How does a binder grip a surface with so little to hold on to? The site on this YdhG-like domain-containing protein from Roseobacteraceae is mostly helical and rich in alanine and glycine, with charged and polar side chains scattered among them. A nanobody has to fit against those small residues while accommodating their polar neighbors.

The target sequence: MEHAPAPLLALIAKWSGPAQQGLWACRAIFHDVAGAAGIGDLDESLKWGQPSWRPIKLRTGSTLRVSWDSGDPDHLPLFVDCKTDLASRMRSLYPDLPQNDGRRCLAVDLTQPLPEQAIAHLAQMTFCYHLKTASVG

The starting nanobody: EVQLVESGGGLVQPGGSLRLSCAASGFPSFIYHMSWVRQAPGKGLEWVATIKPFEDETDYVDSVKGRFTISRDNAKKSLYLQMNSLRAEDTAVYYCARVNQISGEIDYRGQGTLVTVSS

In silico complex, binder last:
């Protein structure tokens, strides 16, 4: 919640308690992952009314979006660019996570503990999508 | 506060084995590249092994391949180095290190644990 843009705060305030908690937990993970990857800051904005994150540095990574709707209150969809292989890779890596369409959407179940490793893994792959990691040696 | 604390060093005969441990705290260690590095007497730091986050891909310096195994336990926030078929040239202070993914530079390291391989 610290340093979140005002439009993001205003939107999230309308979500259910569990959805707000889920969003803030995801946001914390996204920033931690960007820091651990050494890619600099994330741009936080609303894209078509949805919370959105991408690296500020050009040619670094792709965009991750999060949404929520009261018509499906127990799920928190995470969206990736459908031109990437991110959703399909996540289905292979985490076959026990439900609600992955293999194309652009992986929905988190808000009635269960957040799958922090999977969320962090998706964030790392998304924000570093155009990079290769350095070897130590 | 970031802390890395190594343990498990000691005196061992050539051909022997040791298992080093590193306890990590103060940061979410499971999202970082973690490495073992070592410093032999009178020498500079030498990279030994790295384990990547998530899929746990590993890499080793040629001189230890097949003898050393890096691993981690994210639930225990611990990093390990299993050292088998130890040789005199493996004598060094071994450090657990958190590594910057892009630059490959060490962000933090612990105080080290001494491994002495001697008859």
């Amino acid at each position: 919640m610290e340093h979140a843009p005002a439009p993001l705060l205003a939107l999230i305030a309308k979500w259910s308690g569990p959805a707000q908690q889920g969003l803030w937990a995801c946001r914390a993970i996204f920033h931690d992952v960007a820091g651990a990857a050494g890619i600099g800051d994330l741009d936080e904005s609303l894209k078509w009314g949805q919370p959105s994150w991408r690296p500020i540095k050009l040619r670094t990574g792709s965009t991750l979006r999060v949404s929520w709707d009261s018509g499906d209150p127990d799920h928190l969809p995470l969206f990736v660019d459908c031109k990437t292989d991110l959703a399909s890779r996540m289905r292979s890596l985490y076959p026990d996570l439900p609600q992955n369409d293999g194309r652009r959407c992986l929905a988190v179940d808000l009635t269960q503990p957040l799958p922090e490793q999977a969320i962090a893994h998706l964030a790392q792959m998304t924000f570093c999508y155009h990079l290769k990691t350095a070897s130590v040696g | 506060e970031v802390q890395l604390v190594e343990s498990g060093g000691g005196l061992v005969q050539p051909g022997g084995s040791l298992r080093l441990s590193c306890a990590a705290s103060g940061f979410p260690s499971f999202i970082y590249h973690m490495s073992w590095v070592r410093q032999a007497p009178g020498k500079g730091l030498e990279w030994v092994a790295t384990i990547k986050p998530f899929e746990d891909e590993t890499d080793y310096v040629d001189s230890v391949k097949g003898r050393f195994t890096i691993s981690r336990d994210n639930a225990k926030k611990s990093l390990y180095l299993q050292m088998n078929s130890l040789r005199a040239e493996d004598t060094a202070v071994y450090y657990c290190a958190r590594v910057n993914q892009i630059s490959g530079e060490i962000d933090y390291r612990g105080q080290g644990t001494l491994v002495t391989v001697s008859s």

Residues are numbered sequentially along each chain, not by an antibody scheme. All structures and binding effects here are computed estimates, and none was measured.

## Y to F at position 32

The first variant removed the hydroxyl from Y32 in CDR1, which rested against target A36. Predicted binding fell sharply, and no reliable pose emerged. The hydroxyl may matter, though the contact with A36 did not reveal why.

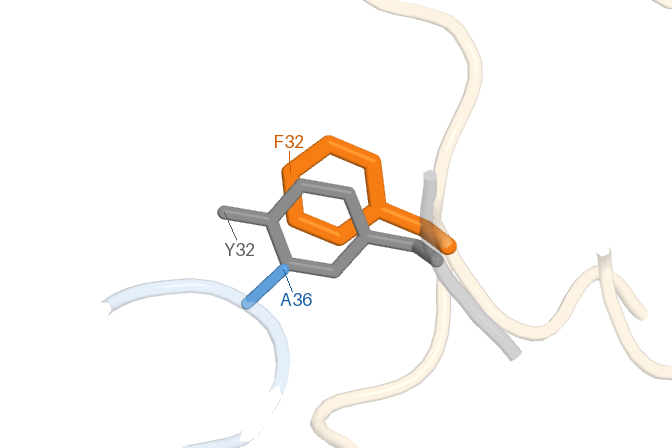
Y to F at position 32 beside target A36, with the old side chain gray, the new one orange and the target blue. The close-ups each come from a single predicted structure, whose polar contacts are dashed; a bond that most other predictions lack is treated as absent in the text.

## H to N at position 33

Next door, binder H33 only grazed target T133. With asparagine there, the modelled interaction lost strength against the starting design. The binder's placement became uncertain, and so faint a contact hardly explained the loss.

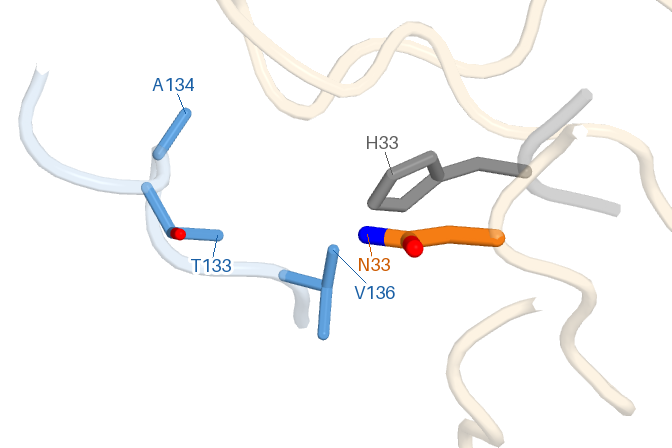
H to N at position 33, with target T133, A134 and V136.

## F to S at position 54

F54 in CDR2 lay against target A120, H121 and Q124. With serine in its place, the binder was predicted to underperform the start by a wide margin. It found no convincing pose, probably because a small polar group could not cover that stretch of helix.

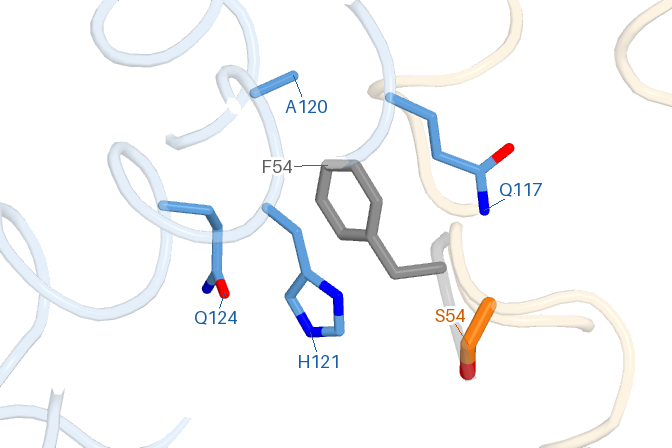
F to S at position 54, laid onto the earlier design's pose, with target Q117, A120, H121 and Q124.

## I to L at position 102

I102 in CDR3 touched target G38. With leucine there, predicted engagement intensified, and this variant became the working design.

L102 kept that contact and added a backbone hydrogen bond to target A37. Binder Q101 traded its backbone bond with target A134 for one with A36, while framework W47 lost touch with target V136. Moving the side chain's branch outward may have let the two backbones pair more closely.

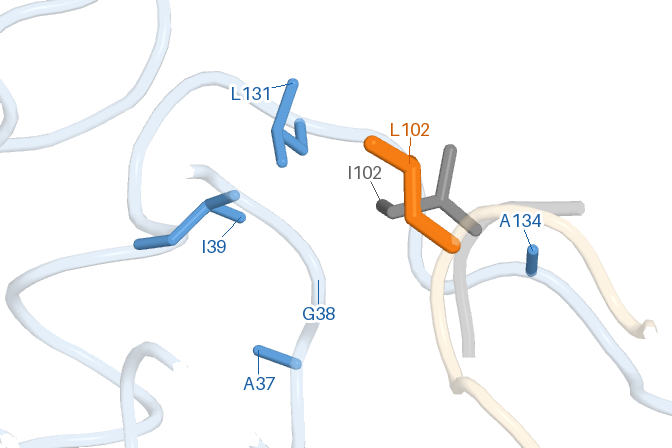
I to L at position 102, with target A37, G38, I39, L131 and A134.

## Y to W at position 32

Tryptophan put a larger ring where binder Y32 met target A36. Binding was expected to be far poorer than in the working design. No dependable pose was found, suggesting that extra aromatic surface could not stand in for tyrosine.

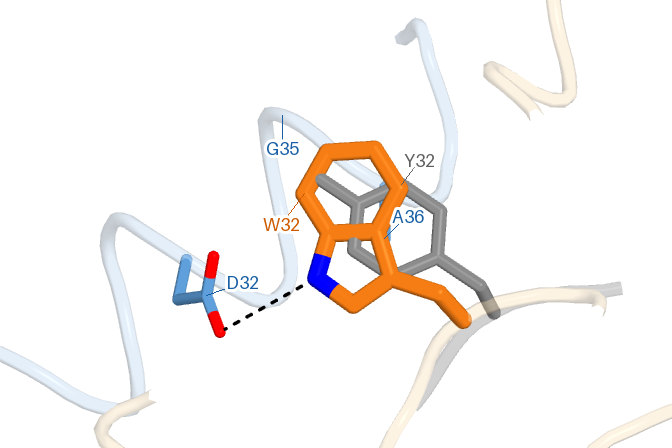
Y to W at position 32, with target D32, G35 and A36.

## P to R at position 28

P28 in CDR1 leaned on target D32. Arginine appeared favorable to predicted binding, and it joined L102 in the working design.

R28 lay against target I29 and formed salt bridges with target D32 and E116. Its long, positively charged side chain plausibly helped by linking acidic residues from two separate parts of the target chain.

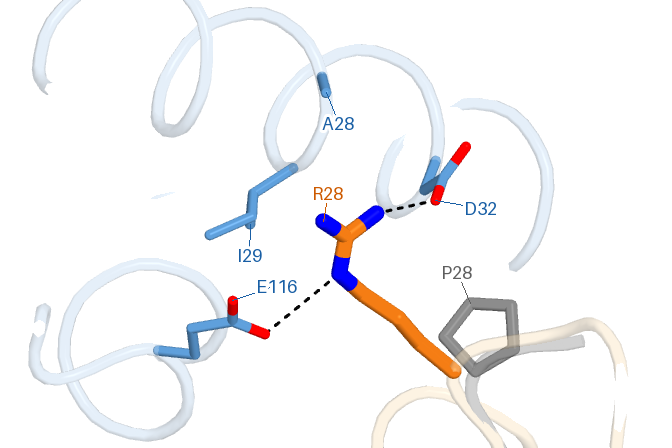
P to R at position 28, with target A28, I29, D32 and E116.

## Y to W at position 32, alongside R28

Tryptophan again replaced the tyrosine on target A36, now with R28 present. Computed binding was greatly reduced, so Y32 stayed.

W32 touched target G35 and A36, but the binder shifted. Its R28 reached target A28, and its F30 backbone and N74 engaged target Q117. Meanwhile F30 left target E116 and A120, and L102 lost its backbone bond to target A37. The new contacts apparently did not repay those losses.

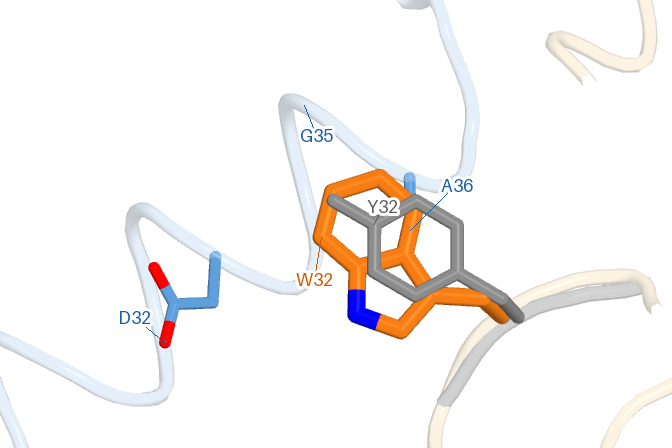
Y to W at position 32, near target D32, G35 and A36.

## I to G at position 31

Binder I31 nestled against target D32, V33 and A36. The glycine variant's modelled interaction was far weaker than the working design's. No trustworthy pose remained, perhaps because glycine both removed the hydrophobic contact and loosened the loop.

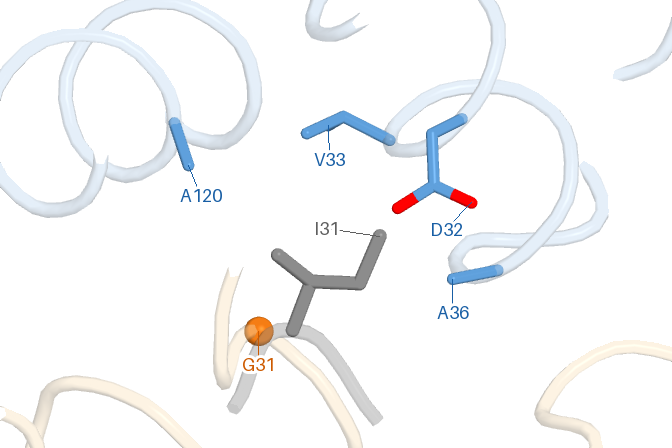
I to G at position 31, with target D32, V33, A36 and A120.

## K to L at position 52

K52 in CDR2 had no lasting contact with the target. With leucine in place, the binder underperformed the working design in the prediction. L52 made no lasting contact either, yet the CDR3 backbone bonds to target A36 and A37 disappeared, suggesting an indirect effect on how the loops sat.

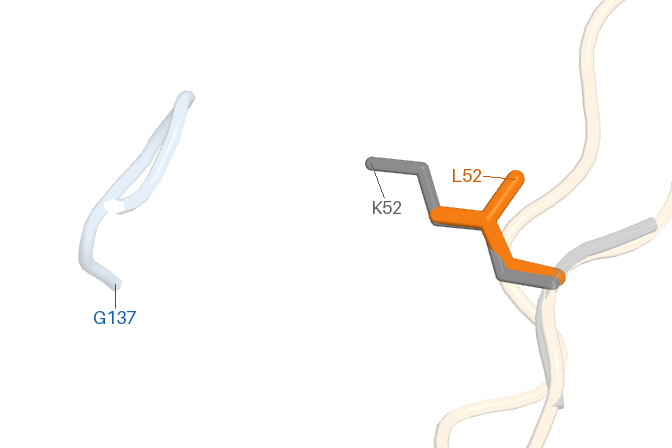
K to L at position 52, with target G137.

## F to N at position 54

This mutation put an amide where the binder's F54 ring met target A120, H121 and Q124. Predicted engagement faded badly, and the binder could not be placed with confidence. Like serine, asparagine probably offered too little nonpolar surface, even though two of those neighbors are polar.

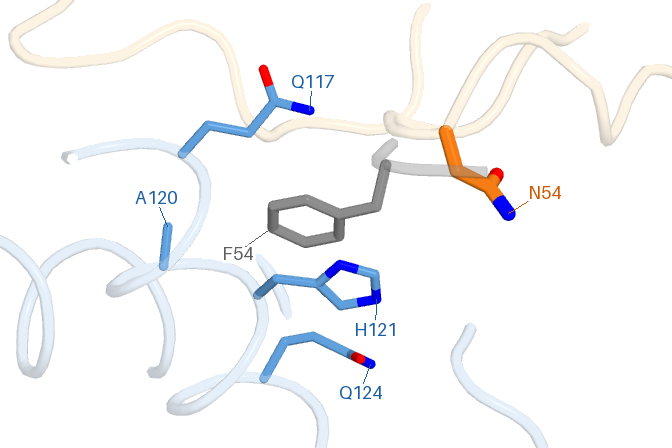
F to N at position 54, laid onto the earlier design's pose, with target Q117, A120, H121 and Q124.

## R to K at position 28

Lysine kept the charge of binder R28, which touched target I29 and bridged D32 and E116. Binding was expected to be much poorer, and no clear pose formed. Lysine may be less able to span both acids than arginine's broad guanidinium group. That is only a partial explanation, since proline had held a pose without either salt bridge.

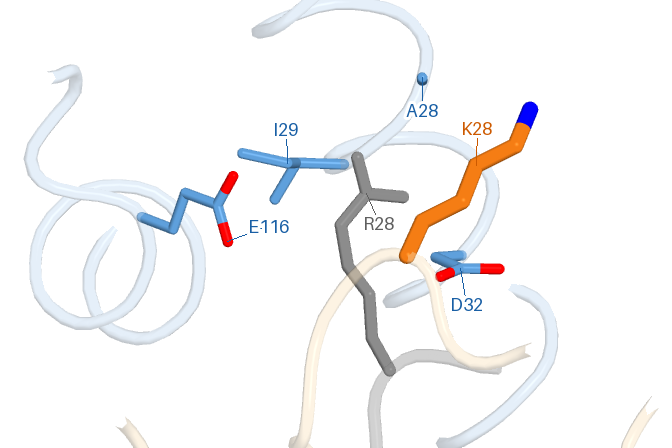
R to K at position 28, with target A28, I29, D32 and E116.

## Y to F at position 32, alongside R28 and L102

Binder Y32, still against target A36, again lost its hydroxyl. In the working design, this looked strongly unfavorable to modelled binding. The pose was once more uncertain, so the improvements elsewhere did not seem to relieve the need for tyrosine.

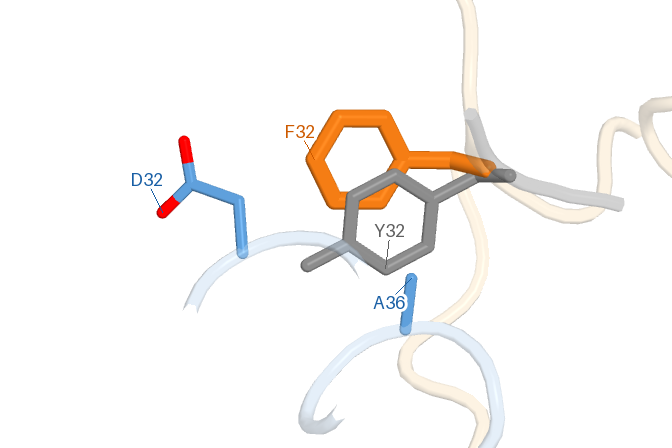
Y to F at position 32, with target D32 and A36.

## I to L at position 31

Leucine changed the branching of binder I31, which sat on target D32, V33 and A36. Predicted binding declined.

L31 touched the same residues, but R28 lost contact with target I29, and the CDR3 backbone bonds to target A36 and A37 vanished. Isoleucine's shape may help seat the rest of the interface.

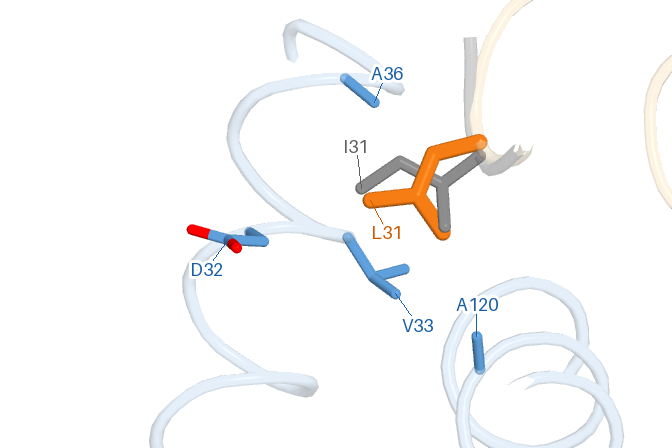
I to L at position 31, with target D32, V33, A36 and A120.

## Q to Y at position 101

Binder Q101 touched target A37 and hydrogen-bonded to A36, backbone to backbone. The tyrosine variant roughly kept the working design's predicted strength and was not carried forward. Y101 preserved both contacts and also reached target T133. The swap was probably tolerated because the hydrogen bond did not involve the side chain.

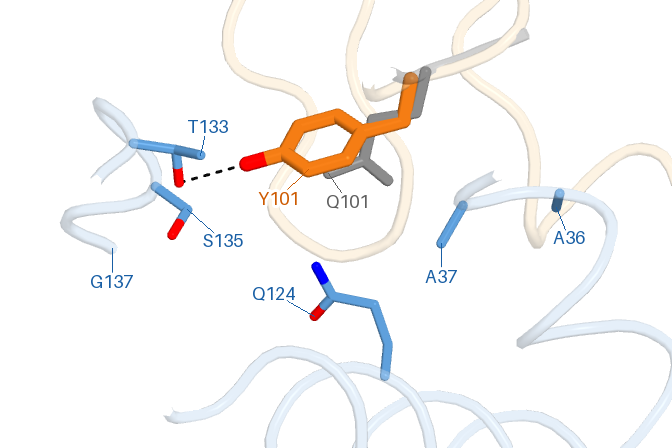
Q to Y at position 101, with target residues including A36, A37, Q124 and T133.

## F to V at position 54

Valine offered a smaller hydrophobic group where binder F54 covered target A120, H121 and Q124. The binder was predicted to fall far short of the working design, with no reliable pose. Together with serine and asparagine, this suggested that the ring's reach and flat face mattered beyond simple hydrophobicity.

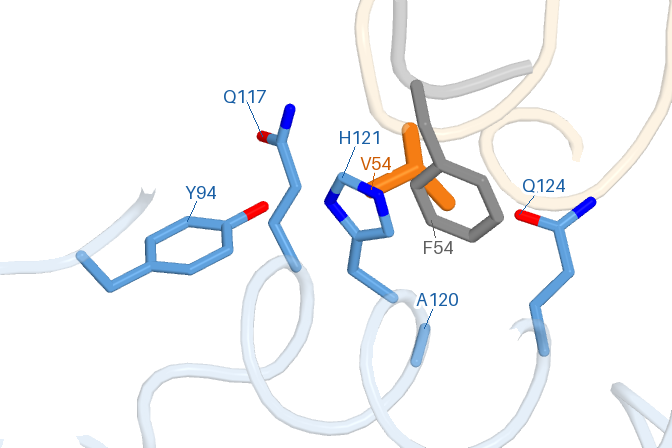
F to V at position 54, with target Y94, Q117, A120, H121 and Q124.

## N to I at position 100

N100 in CDR3 only brushed target G35, A36, A37 and G38. With isoleucine there, predicted engagement intensified greatly, and the mutation entered the working design.

I100 brushed the same residues just as lightly, so the contacts did not explain the gain. A branched, nonpolar side chain may have steadied CDR3, or been cheaper than an amide to shield from water.

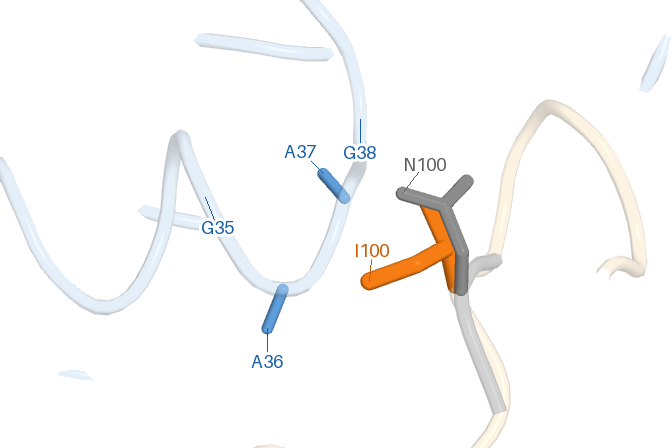
N to I at position 100, with target G35, A36, A37 and G38.

## What this target wants

The best design combined P to R at position 28, N to I at position 100 and I to L at position 102. Its predicted binding was far better than the start's, and its interface was modelled with confidence.

Its sequence: EVQLVESGGGLVQPGGSLRLSCAASGFRSFIYHMSWVRQAPGKGLEWVATIKPFEDETDYVDSVKGRFTISRDNAKKSLYLQMNSLRAEDTAVYYCARVIQLSGEIDYRGQGTLVTVSS

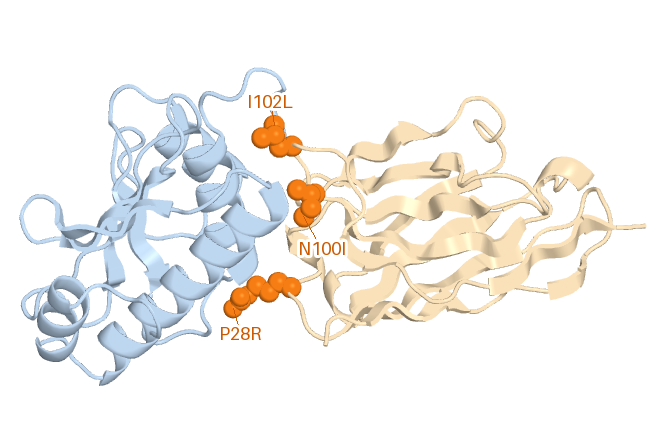
The whole final complex, with the target pale blue, the binder pale orange and the side chains that differ from the start as orange spheres.

In CDR1, the predictions favored arginine at position 28 to bridge target D32 and E116, isoleucine at 31 against target D32, V33 and A36, and tyrosine at 32 on target A36. Binder F30, which was never varied, lay on target E116, Q117 and A120. In CDR2, they favored phenylalanine at 54 across target A120, H121 and Q124.

In CDR3, they favored isoleucine at 100 and leucine at 102, with the backbone of positions 101 and 102 bonded to target A36 and A37. Binder Q101 also hydrogen-bonded to target Q124 in the best design, although tyrosine had served about equally well in an earlier variant.

The predictions argued against shrinking binder positions 31 or 54, and against asparagine at 33 or leucine at 52, even though the original residues there made little or no contact. They also disfavored several swaps that look conservative: lysine at 28, leucine at 31, and phenylalanine or tryptophan at 32. At those positions, this target appeared to want a particular side-chain shape as well as the matching chemistry.